# Substitutions in a minibinder against a thiopeptide-type bacteriocin biosynthesis protein

The target was a thiopeptide-type bacteriocin biosynthesis domain-containing protein from Actinomycetes.

Target sequence: MPDDQLSHRTNRAQPKRPADGTAKTALHDIDNSVAAVLAGVPLNHAAARGGLPPADLAHAVQTYRTAGRAALHARITGRSWLQTNIQFTAWDTAERIAATHLAPHLNALNEENLVTAWWFIRKAPCWRMRILPTPAAVIDVKTSFGTVLDRLLAEGAIERWSEAIYEPESAAFGGASAIEFAHNLFHADSRSILDQVLRSTTPGQSALGRRELSILLCSALLHGARQDWYEQGDIWHRITHLRPLAADIPLHRLREMACHLRVLMTAQTPTTNVLFAPDQPLAAIVPWITAFDHAGRALAESADQGCLERGLRDVLAHHMIFHWNRLGLSARTQSILARAARDTVLDQPYPTPDASAADGG

Starting minibinder sequence: SEEEYRELEREIEELEREVRNEQDRDVLEFLRVFLRRFGRENPEARRLLREVLDRLRRAGGEGYQREFLSSPAGWRILAFDWED

The two are predicted to dock like this:
């Protein structure tokens, strides 16, 4: 598979080129062939005219489109994201290395006002690290992060790394203004996930379960978005279509999970809730919960103003899946959580007002 | 032990008679499911459950969800080795 990244520099050695003129002609032919495809010439015809394998031209066209869209997004928003693809030596060590060596570096740059935001996604075999430097700090941030990665490479903690272009998924997250709400949430979520990894390895610290935390966080998102109990059920239902349940899951296990999730889904998260007091187990995750609640509120307000370019419940569902993917939850686990949560809402009534602490809206 | 299992079962039943709202009742139902699944063969499960139940008893018939979610043992039970 050809390298589909528009990196100007990588750790890979560049191939030796043929004599003068031949390299310039081949590059000119690729550019012309890409332009022809963009103008509507069928891919196979443009490839034949340029003397290119169709797969190579398809890759070049995609590279060109991604770079162009990323450049336009950066110009319009004033935000130029850096992306680094990192292949860790072993997939199961990636979290510890990221939490121990990458997050502290990026958090220090954020505290120095050199980085506005950073976040990651897991796309096997790599993590994709996305960093928004302040405009004056772009070169310094690239250099210092690259130095950290080169050290990890020399130590054998990562197998390789490269620069790539990030094209924000604005449509999926609800449009041009909504992608900025998403970026704020991704930053808070990424920082909090890696902080939690470190807390879980510290002696004497209680480890909070990822599945359970994700339900509290998703519930905060939905509460912030003013979704009542049955609206939340509709969102869980939408997720079950994107994460279909495996046929081998026994029904009694789903009922047990639904009982488990009901305790979490009915937990109240008001601003002054005693569950989040400084001496409580959840005190450390207050910024995390708050970020999800704030993002939900921002999305609902955008929808109210007619500014959200995708249905609110679809955007909320997409955020919940994106969060679960960032956490590293398997598709199987996601399918169980979604189905159990939906069944909790649709199969059991919302607690009555005389006994209820649930906030439906 | 079987004796300890039955003692925990009785304690849950006593709390169920005192409970005043659906959220607190949902907690006790979850704890009963947890006891049934892990309580006979897992001493750690019994230890965690006893710690939680002692805390709920001190709460006096209300606030069980709050006390459960405020308890490190409560979070250990929530995260206990449940299958995917």
């Amino acid at each position: 598979m050809p390298d589909d990244q528009l990196s100007h520099r990588t750790n890979r050695a560049q191939p030796k080129r043929p004599a003068d003129g031949t390299a310039k002609t081949a590059l000119h032919d690729i550019d012309n062939s890409v332009a022809a495809v963009l103008a509507g010439v069928p891919l196979n015809h443009a490839a034949a005219r340029g003397g290119l394998p169709p797969a190579d031209l398809a890759h070049a066209v995609q590279t060109y489109r991604t770079a162009g869209r990323a450049a336009l997004h950066a110009r319009i928003t004033g935000r130029s994201w850096l992306q680094t693809n990192i292949q860790f030596t072993a997939w199961d060590t990636a979290e510890r290395i990221a939490a121990t060596h990458l997050a502290p570096h990026l958090n220090a740059l954020n505290e120095e006002n050199l980085v506005t935001a950073w976040w990651f996604i897991r796309k096997a075999p790599c993590w994709r690290m996305r960093i928004l430097p302040t405009p004056a700090a772009v070169i310094d941030v690239k250099t210092s992060f690259g130095t950290v990665l080169d050290r990890l490479l020399a130590e054998g903690a990562i197998e390789r790394w490269s620069e790539a272009i990030y094209e924000p998924e604005s449509a999926a997250f609800g449009g041009a203004s909504a992608i900025e709400f998403a970026h704020n949430l991704f930053h808070a979520d990424s920082r909090s996930i890696l902080d939690q990894v470190l807390r879980s390895t510290t002696p004497g610290q209680s480890a909070l379960g990822r599945r359970e935390l994700s339900i509290l966080l998703c519930s905060a998102l939905l509460h912030g978005a003013r979704q009542d109990w049955y609206e939340q059920g509709d969102i869980w239902h939408r997720i079950t279509h994107l994460r279909p349940l495996a046929a081998d899951i026994p029904l009694h296990r789903l009922r047990e999970m639904a009982c488990h999730l009901r305790v979490l889904m009915t937990a109240q998260t008001p601003t002054t809730n005693v569950l989040f007091a400084p001496d409580q187990p959840l005190a450390a995750i207050v910024p995390w919960i708050t970020a999800f609640d704030h993002a939900g509120r921002a999305l609902a307000e955008s929808a109210d103003q007619g500014c959200l370019e995708r249905g609110l419940r679809d955007v909320l569902a997409h955020h919940m899946i994106f969060h679960w993917n960032r956490l590293g939850l398997s598709a199987r686990t996601q399918s169980i959580l979604a189905r159990a949560a939906r069944d909790t809402v649709l199969d059991q009534p919302y607690p009555t007002p005389d006994a209820s602490a649930a906030d439906g809206g | 032990s079987e004796e300890e299992y039955r003692e925990l079962e009785r304690e849950i039943e006593e709390l169920e008679r005192e409970v005043r709202n659906e959220q607190d009742r949902d907690v006790l139902e979850f704890l009963r499911v947890f006891l049934r699944r892990f309580g006979r063969e897992n001493p750690e499960a019994r230890r965690l459950l006893r710690e939680v139940l002692d805390r709920l008893r001190r709460a006096g018939g209300e606030g069980y969800q709050r006390e459960f979610l405020s308890s490190p043992a409560g979070w250990r039970i929530l995260a206990f080795d449940w299958e995917d």

No measurements stand behind the structures or binding outcomes described here; all are computed predictions.

## The face against target Glu256, His260 and Leu275

The E29Y/L69R variant's predicted affinity was far lower than that of the starting design, which served as the reference. In the reference, binder Glu29 in helix 2 lay against target Cys259, and binder Leu69 in helix 4 rested on target Leu275. The variant could not be placed reliably on the target, so its contacts were unknown. A charged arginine plausibly suited the hydrophobic site poorly, but its effect could not be separated from that of the bulky tyrosine. Neither substitution was kept.

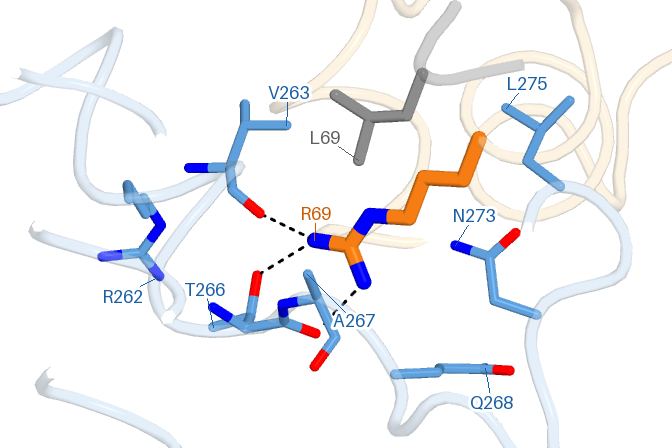
L69R is shown near target Val263, Thr266 and Leu275, with the old side chain gray, the new one orange and target residues blue. Throughout, dashed lines are the polar contacts of just the one model drawn; the text follows the consensus of the predictions, so the two can differ.

As a result of L69I, predicted affinity toward the target was lost. Binder Ile69 gave up the leucine's contact with target Leu275 and only grazed target Val263, Leu264, Pro281 and Leu282. The two side chains are equal in size and similarly hydrophobic, but isoleucine branches closer to the backbone, which suggested that shape mattered at this site. Leu69 stayed in the binder.

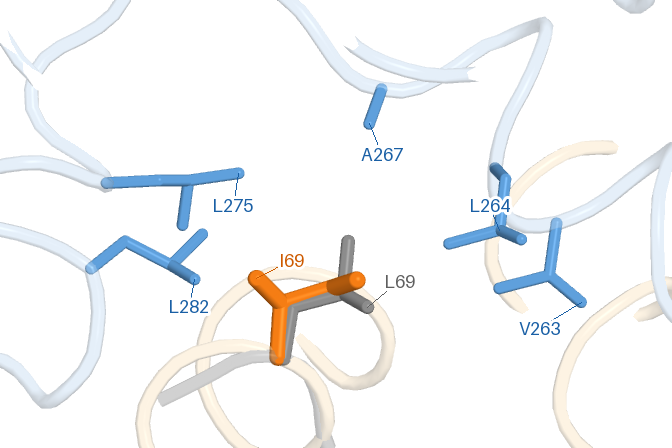
L69I is shown with target Val263, Leu264, Leu275 and Leu282.

Against the target, the V33K/L78Y variant was predicted to perform worse than the reference. In binder helix 2, Val33 had touched target Glu256, whereas Lys33 lay against target Cys259 and formed no salt bridge with the glutamate. In binder helix 5, Tyr78 kept the leucine's contact with target Leu264, still hydrogen-bonded to target His260, and added packing against His260 and Glu212.

Elsewhere, binder Glu83 gained a salt bridge to target Arg211, while binder Asp84 lost its links to target Arg211 and Thr333, and binder Phe30 parted from target Val263. The larger side chains may have made their new contacts at the expense of the surrounding fit. Both were dropped.

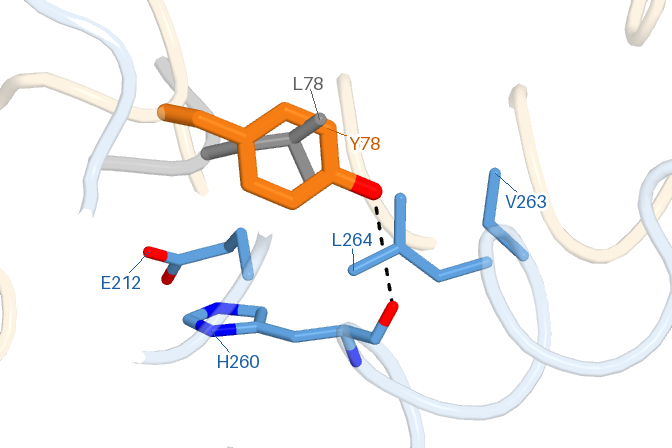
L78Y is shown with target Glu212, His260, Val263 and Leu264.

As for R37Y, the binder ended up binding worse in the prediction. Binder Arg37 in helix 2 had formed a salt bridge with target Glu256, and the neutral tyrosine merely leaned on that residue. Binder Trp75 also lost touch with target Leu264, and binder Asp84 lost its hydrogen bond to target Thr333. The missing charge pair was the simplest explanation, and the arginine was retained.

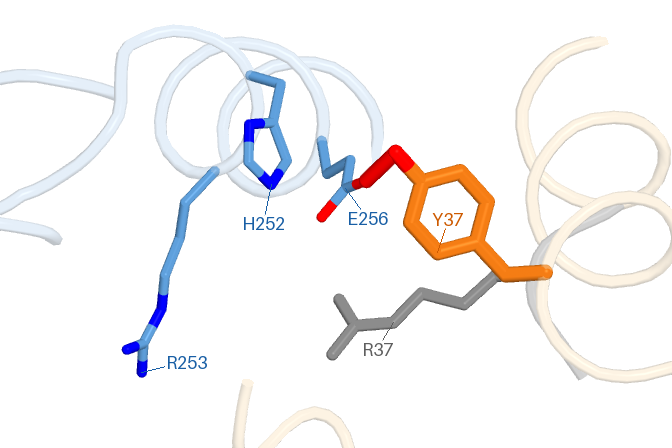
R37Y is shown with target His252, Arg253 and Glu256.

## Binder helix 4 and the salt bridges of helix 2

F68H was predicted to strongly disfavor complex formation. Binder Phe68 in helix 4 had sat against target Val263, and with histidine there, no dependable model of the complex emerged. Histidine keeps a flat ring but is smaller and more polar, so it was probably a poor partner for the valine's methyl groups. The reference kept its phenylalanine.

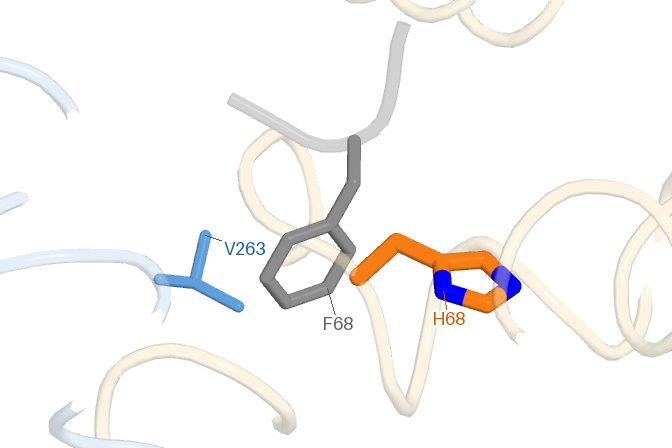
F68H is shown beside target Val263.

The D26E/R37Y variant's computed affinity, compared with that of the reference, was far lower. Binder Asp26 had lain against target Arg262 and formed a salt bridge with it, while binder Arg37 had paired with target Glu256. The variant's position on the target was uncertain. Because R37Y alone had cost less, the longer acid at binder position 26 seemed to add to the penalty, at least alongside the tyrosine. Its charge was unchanged, which pointed to a problem of fit. The pair was discarded.

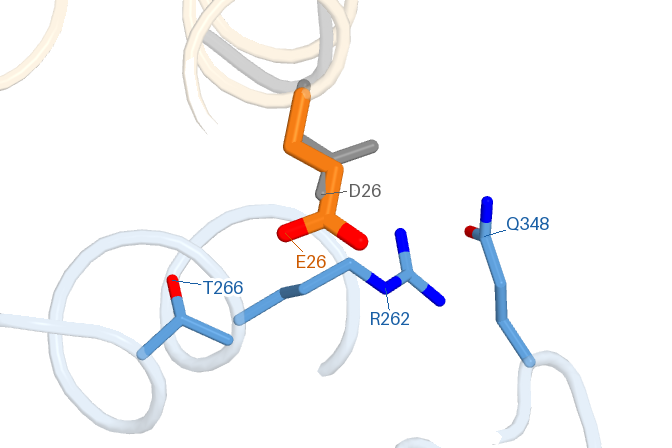
D26E is shown with target Arg262, Thr266 and Gln348.

As a result of R66V, a great deal of predicted affinity was lost. Binder Arg66 in helix 4 had rested against target Val274, and the variant gave no trustworthy binding arrangement. Arginine can offer its long aliphatic stem to a hydrophobic neighbor. The short, branched valine may have lacked that reach or weakened the helix, although the old contact alone did not explain so large a loss. The substitution was not carried forward.

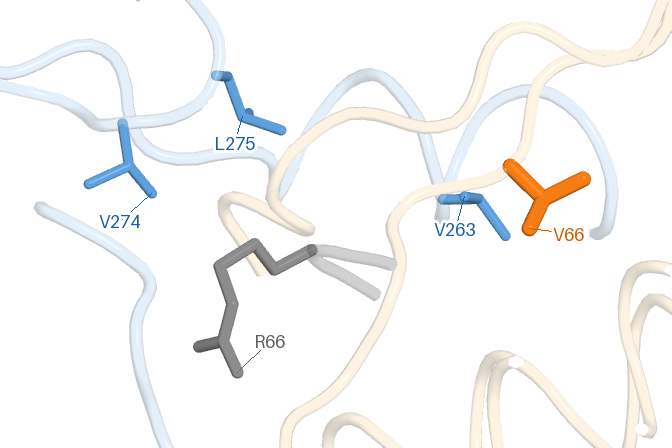
R66V is shown with the variant laid onto the earlier design's pose, near target Val263, Val274 and Leu275.

## The start of binder helix 2

Against the target, the Q23L/R32Q variant performed better than the reference in the prediction. Binder Gln23 had touched target Pro351, and Leu23 settled against target Thr266 instead. Binder position 32 had no consistent contact with the target before or after. The leucine may have found useful nonpolar surface on the threonine, but neither substitution was tried alone. The gain came even though binder Asp84 lost its salt bridge to target Arg211 and its hydrogen bond to target Thr333, so those links appeared dispensable. This variant became the reference.

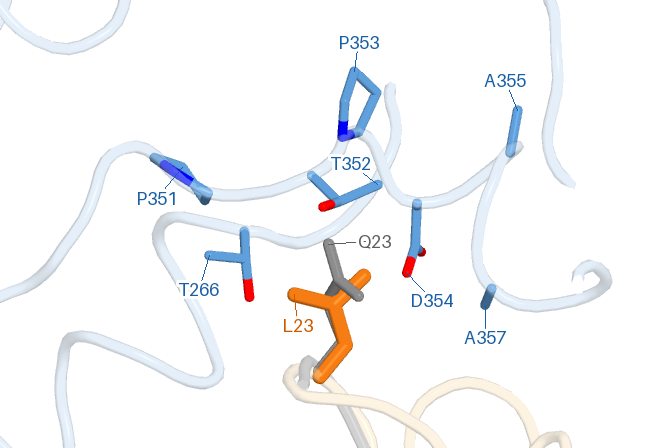
Q23L is shown with target Thr266, Pro351 and Thr352.

As for E22D/D26S, the binder was expected to bind about as well as before. In the reference, binder Glu22 and Asp26 each formed a salt bridge with target Arg262. Afterward, binder Asp22 only brushed target Thr352, and binder Ser26 stayed against Arg262 without a charge to pair with it. These bridges apparently contributed little overall, as is common for charge pairs exposed to water. Taken with D26E/R37Y, this suggested that a short side chain mattered more than a negative charge at binder position 26. The reference was left unchanged.

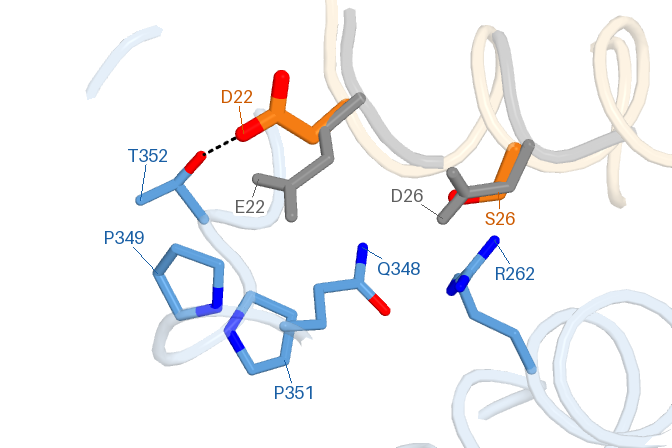
E22D and D26S are shown with target Arg262, Pro351 and Thr352.

## Binder helix 5 and the tail, with helix 2

A73L/D81L was predicted to favor complex formation. Neither of these helix 5 positions had engaged the target consistently, and binder Leu73 still did not. Binder Leu81, however, nestled against target Met257 and His260, and its backbone hydrogen-bonded to target Arg253.

The neighboring contacts shifted as well. Binder Leu78 gained packing against target His260, while binder Trp82 left that histidine to lie against target Arg211 and hydrogen-bond to target Glu212. Binder Trp75 and Leu78 both lost contact with target Leu264. Replacing an acid with a hydrophobic side chain beside a methionine was a plausible source of the gain, though A73L may also have contributed. Both substitutions passed into the new reference.

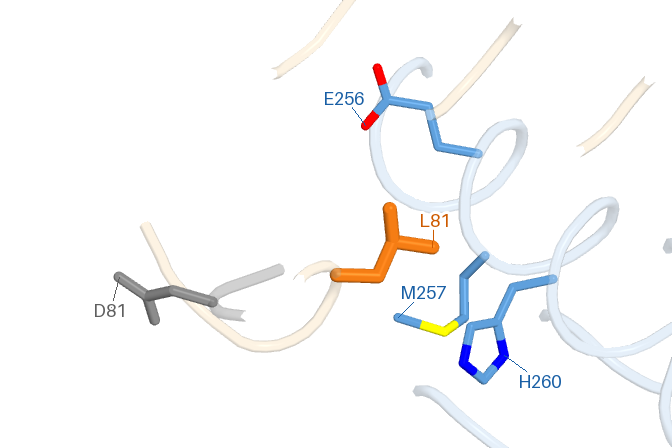
D81L is shown with the old binder laid onto the new pose, near target Glu256, Met257 and His260.

The V33H/W75L variant's modelled affinity was far below that of the reference. Binder Val33 had touched target Glu256 and Cys259, and binder Trp75 had spread across target loop residues Ser206, Ala207, Leu208, Pro281 and Leu282. No reliable complex was obtained for the variant. Leucine probably could not span those loops as the broad indole ring had. Histidine may also have fitted poorly, since the earlier variant with a larger, polar residue at binder position 33 had fallen behind too. Neither substitution was adopted.

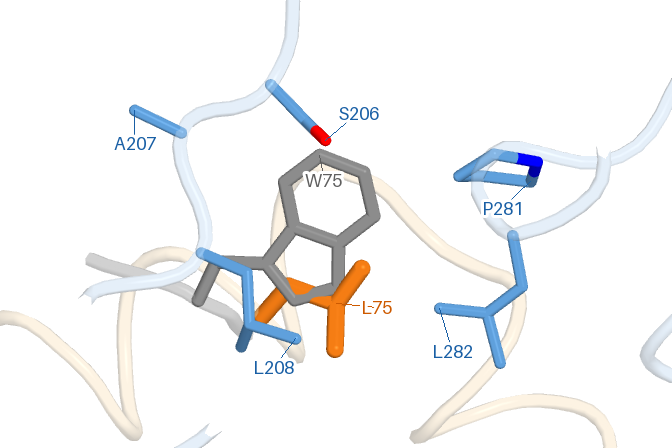
W75L is shown with target Ser206, Ala207, Leu208, Pro281 and Leu282.

As a result of E22W/E83L, predicted affinity dropped sharply. In this reference, binder Glu22 lay against target Pro351 and hydrogen-bonded to the backbone of target Thr352, while binder Glu83 in the tail made only glancing contact with target Arg253. The variant's binding mode could not be resolved. Aspartate had been tolerated at binder position 22 alongside D26S, so the tryptophan's bulk or lack of charge was a reasonable suspect, but an effect of E83L could not be excluded. Both glutamates were kept.

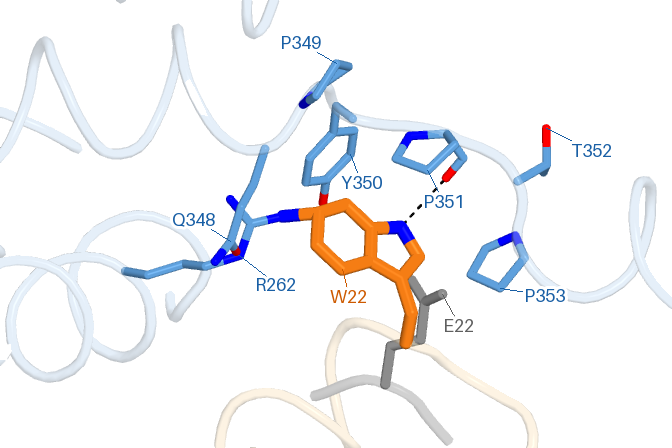
E22W is shown with target Arg262, Pro351 and Thr352.

## The ends of binder helix 2, with helix 4

Against the target, the R37K/F68I variant was computed to perform worse than the reference. Binder Lys37 behaved like the arginine, keeping the salt bridge to target Glu256 and remaining near the like charge of target Arg253. Binder Ile68, by contrast, lost the phenylalanine's contact with target Val263 and found no lasting replacement. Binder Phe30 also parted from target Cys259, and the backbone hydrogen bond from binder Leu81 to target Arg253 disappeared. Together with F68H, this pointed to the loss of phenylalanine as the likelier cause, without clearing the lysine. The reference stood.

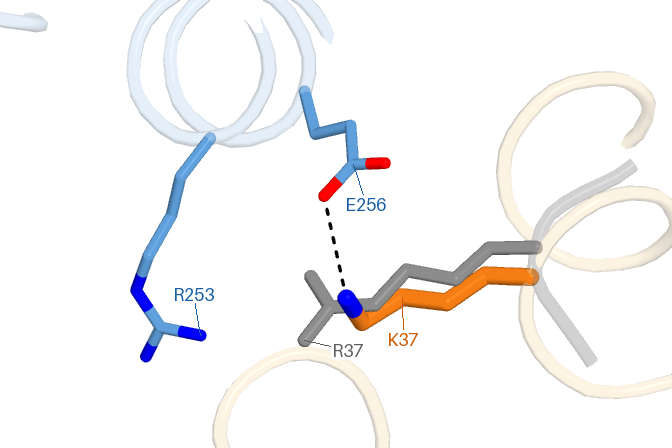
R37K is shown with target Arg253 and Glu256.

As for L23R, the binder ended up with better predicted binding. Binder Leu23 had lain against target Thr266 and Pro351 in the reference. The arginine kept the proline contact and added hydrogen bonds to target Tyr350 and the backbone of target Thr266. Its stem probably supplied some of the same nonpolar packing as leucine, while its guanidinium group could reach polar partners. The substitution was kept.

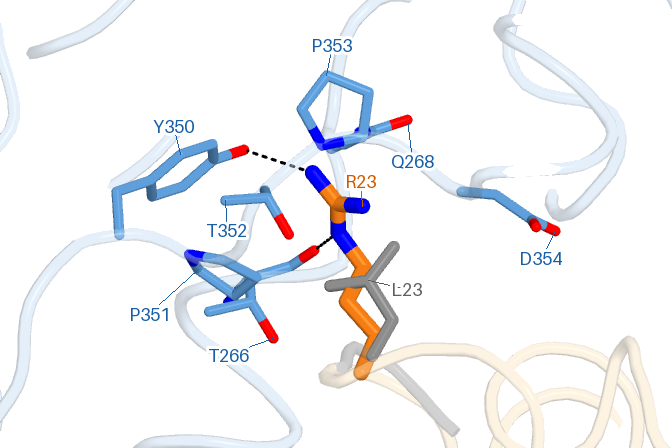
L23R is shown with target Thr266, Tyr350 and Pro351.

## The whole interface

The best design carried Q23R/R32Q/A73L/D81L relative to the start. It was predicted to bind far better than the starting design, and its interface was modelled with confidence.

Final sequence: SEEEYRELEREIEELEREVRNERDRDVLEFLQVFLRRFGRENPEARRLLREVLDRLRRAGGEGYQREFLSSPLGWRILAFLWED

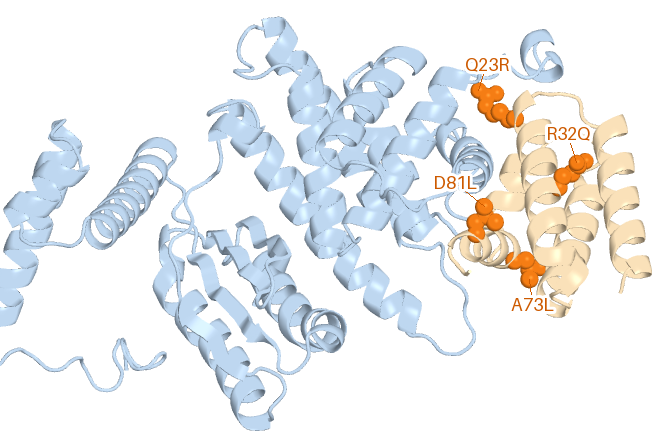
The final complex is shown with the target pale blue, the binder pale orange and the side chains that differ from the start as orange spheres.

The predictions favored a well-fitted hydrophobic center, with binder Phe68 against target Val263, binder Leu69 against target Val263 and Leu275, and the long binder Arg66 against target Val274. In helix 5, they favored binder Trp75 across the target's loops and binder Leu78 and Leu81 around target His260, although this evidence came from paired substitutions. Binder Phe30, Gln65 and Trp82 also lined the interface but were never varied.

On binder helix 2, the preferred side chains were an arginine at position 23 that could both pack and donate hydrogen bonds, a positive residue at 37 facing target Glu256, and probably compact residues at 26 and 33. The salt bridges to target Arg262 appeared optional. Single substitutions argued against tyrosine at binder position 37, valine at 66, histidine at 68 and even isoleucine at 69. Paired ones cautioned, less conclusively, against added bulk at binder positions 22, 29 and 78, a charge at 69 and a smaller side chain at 75.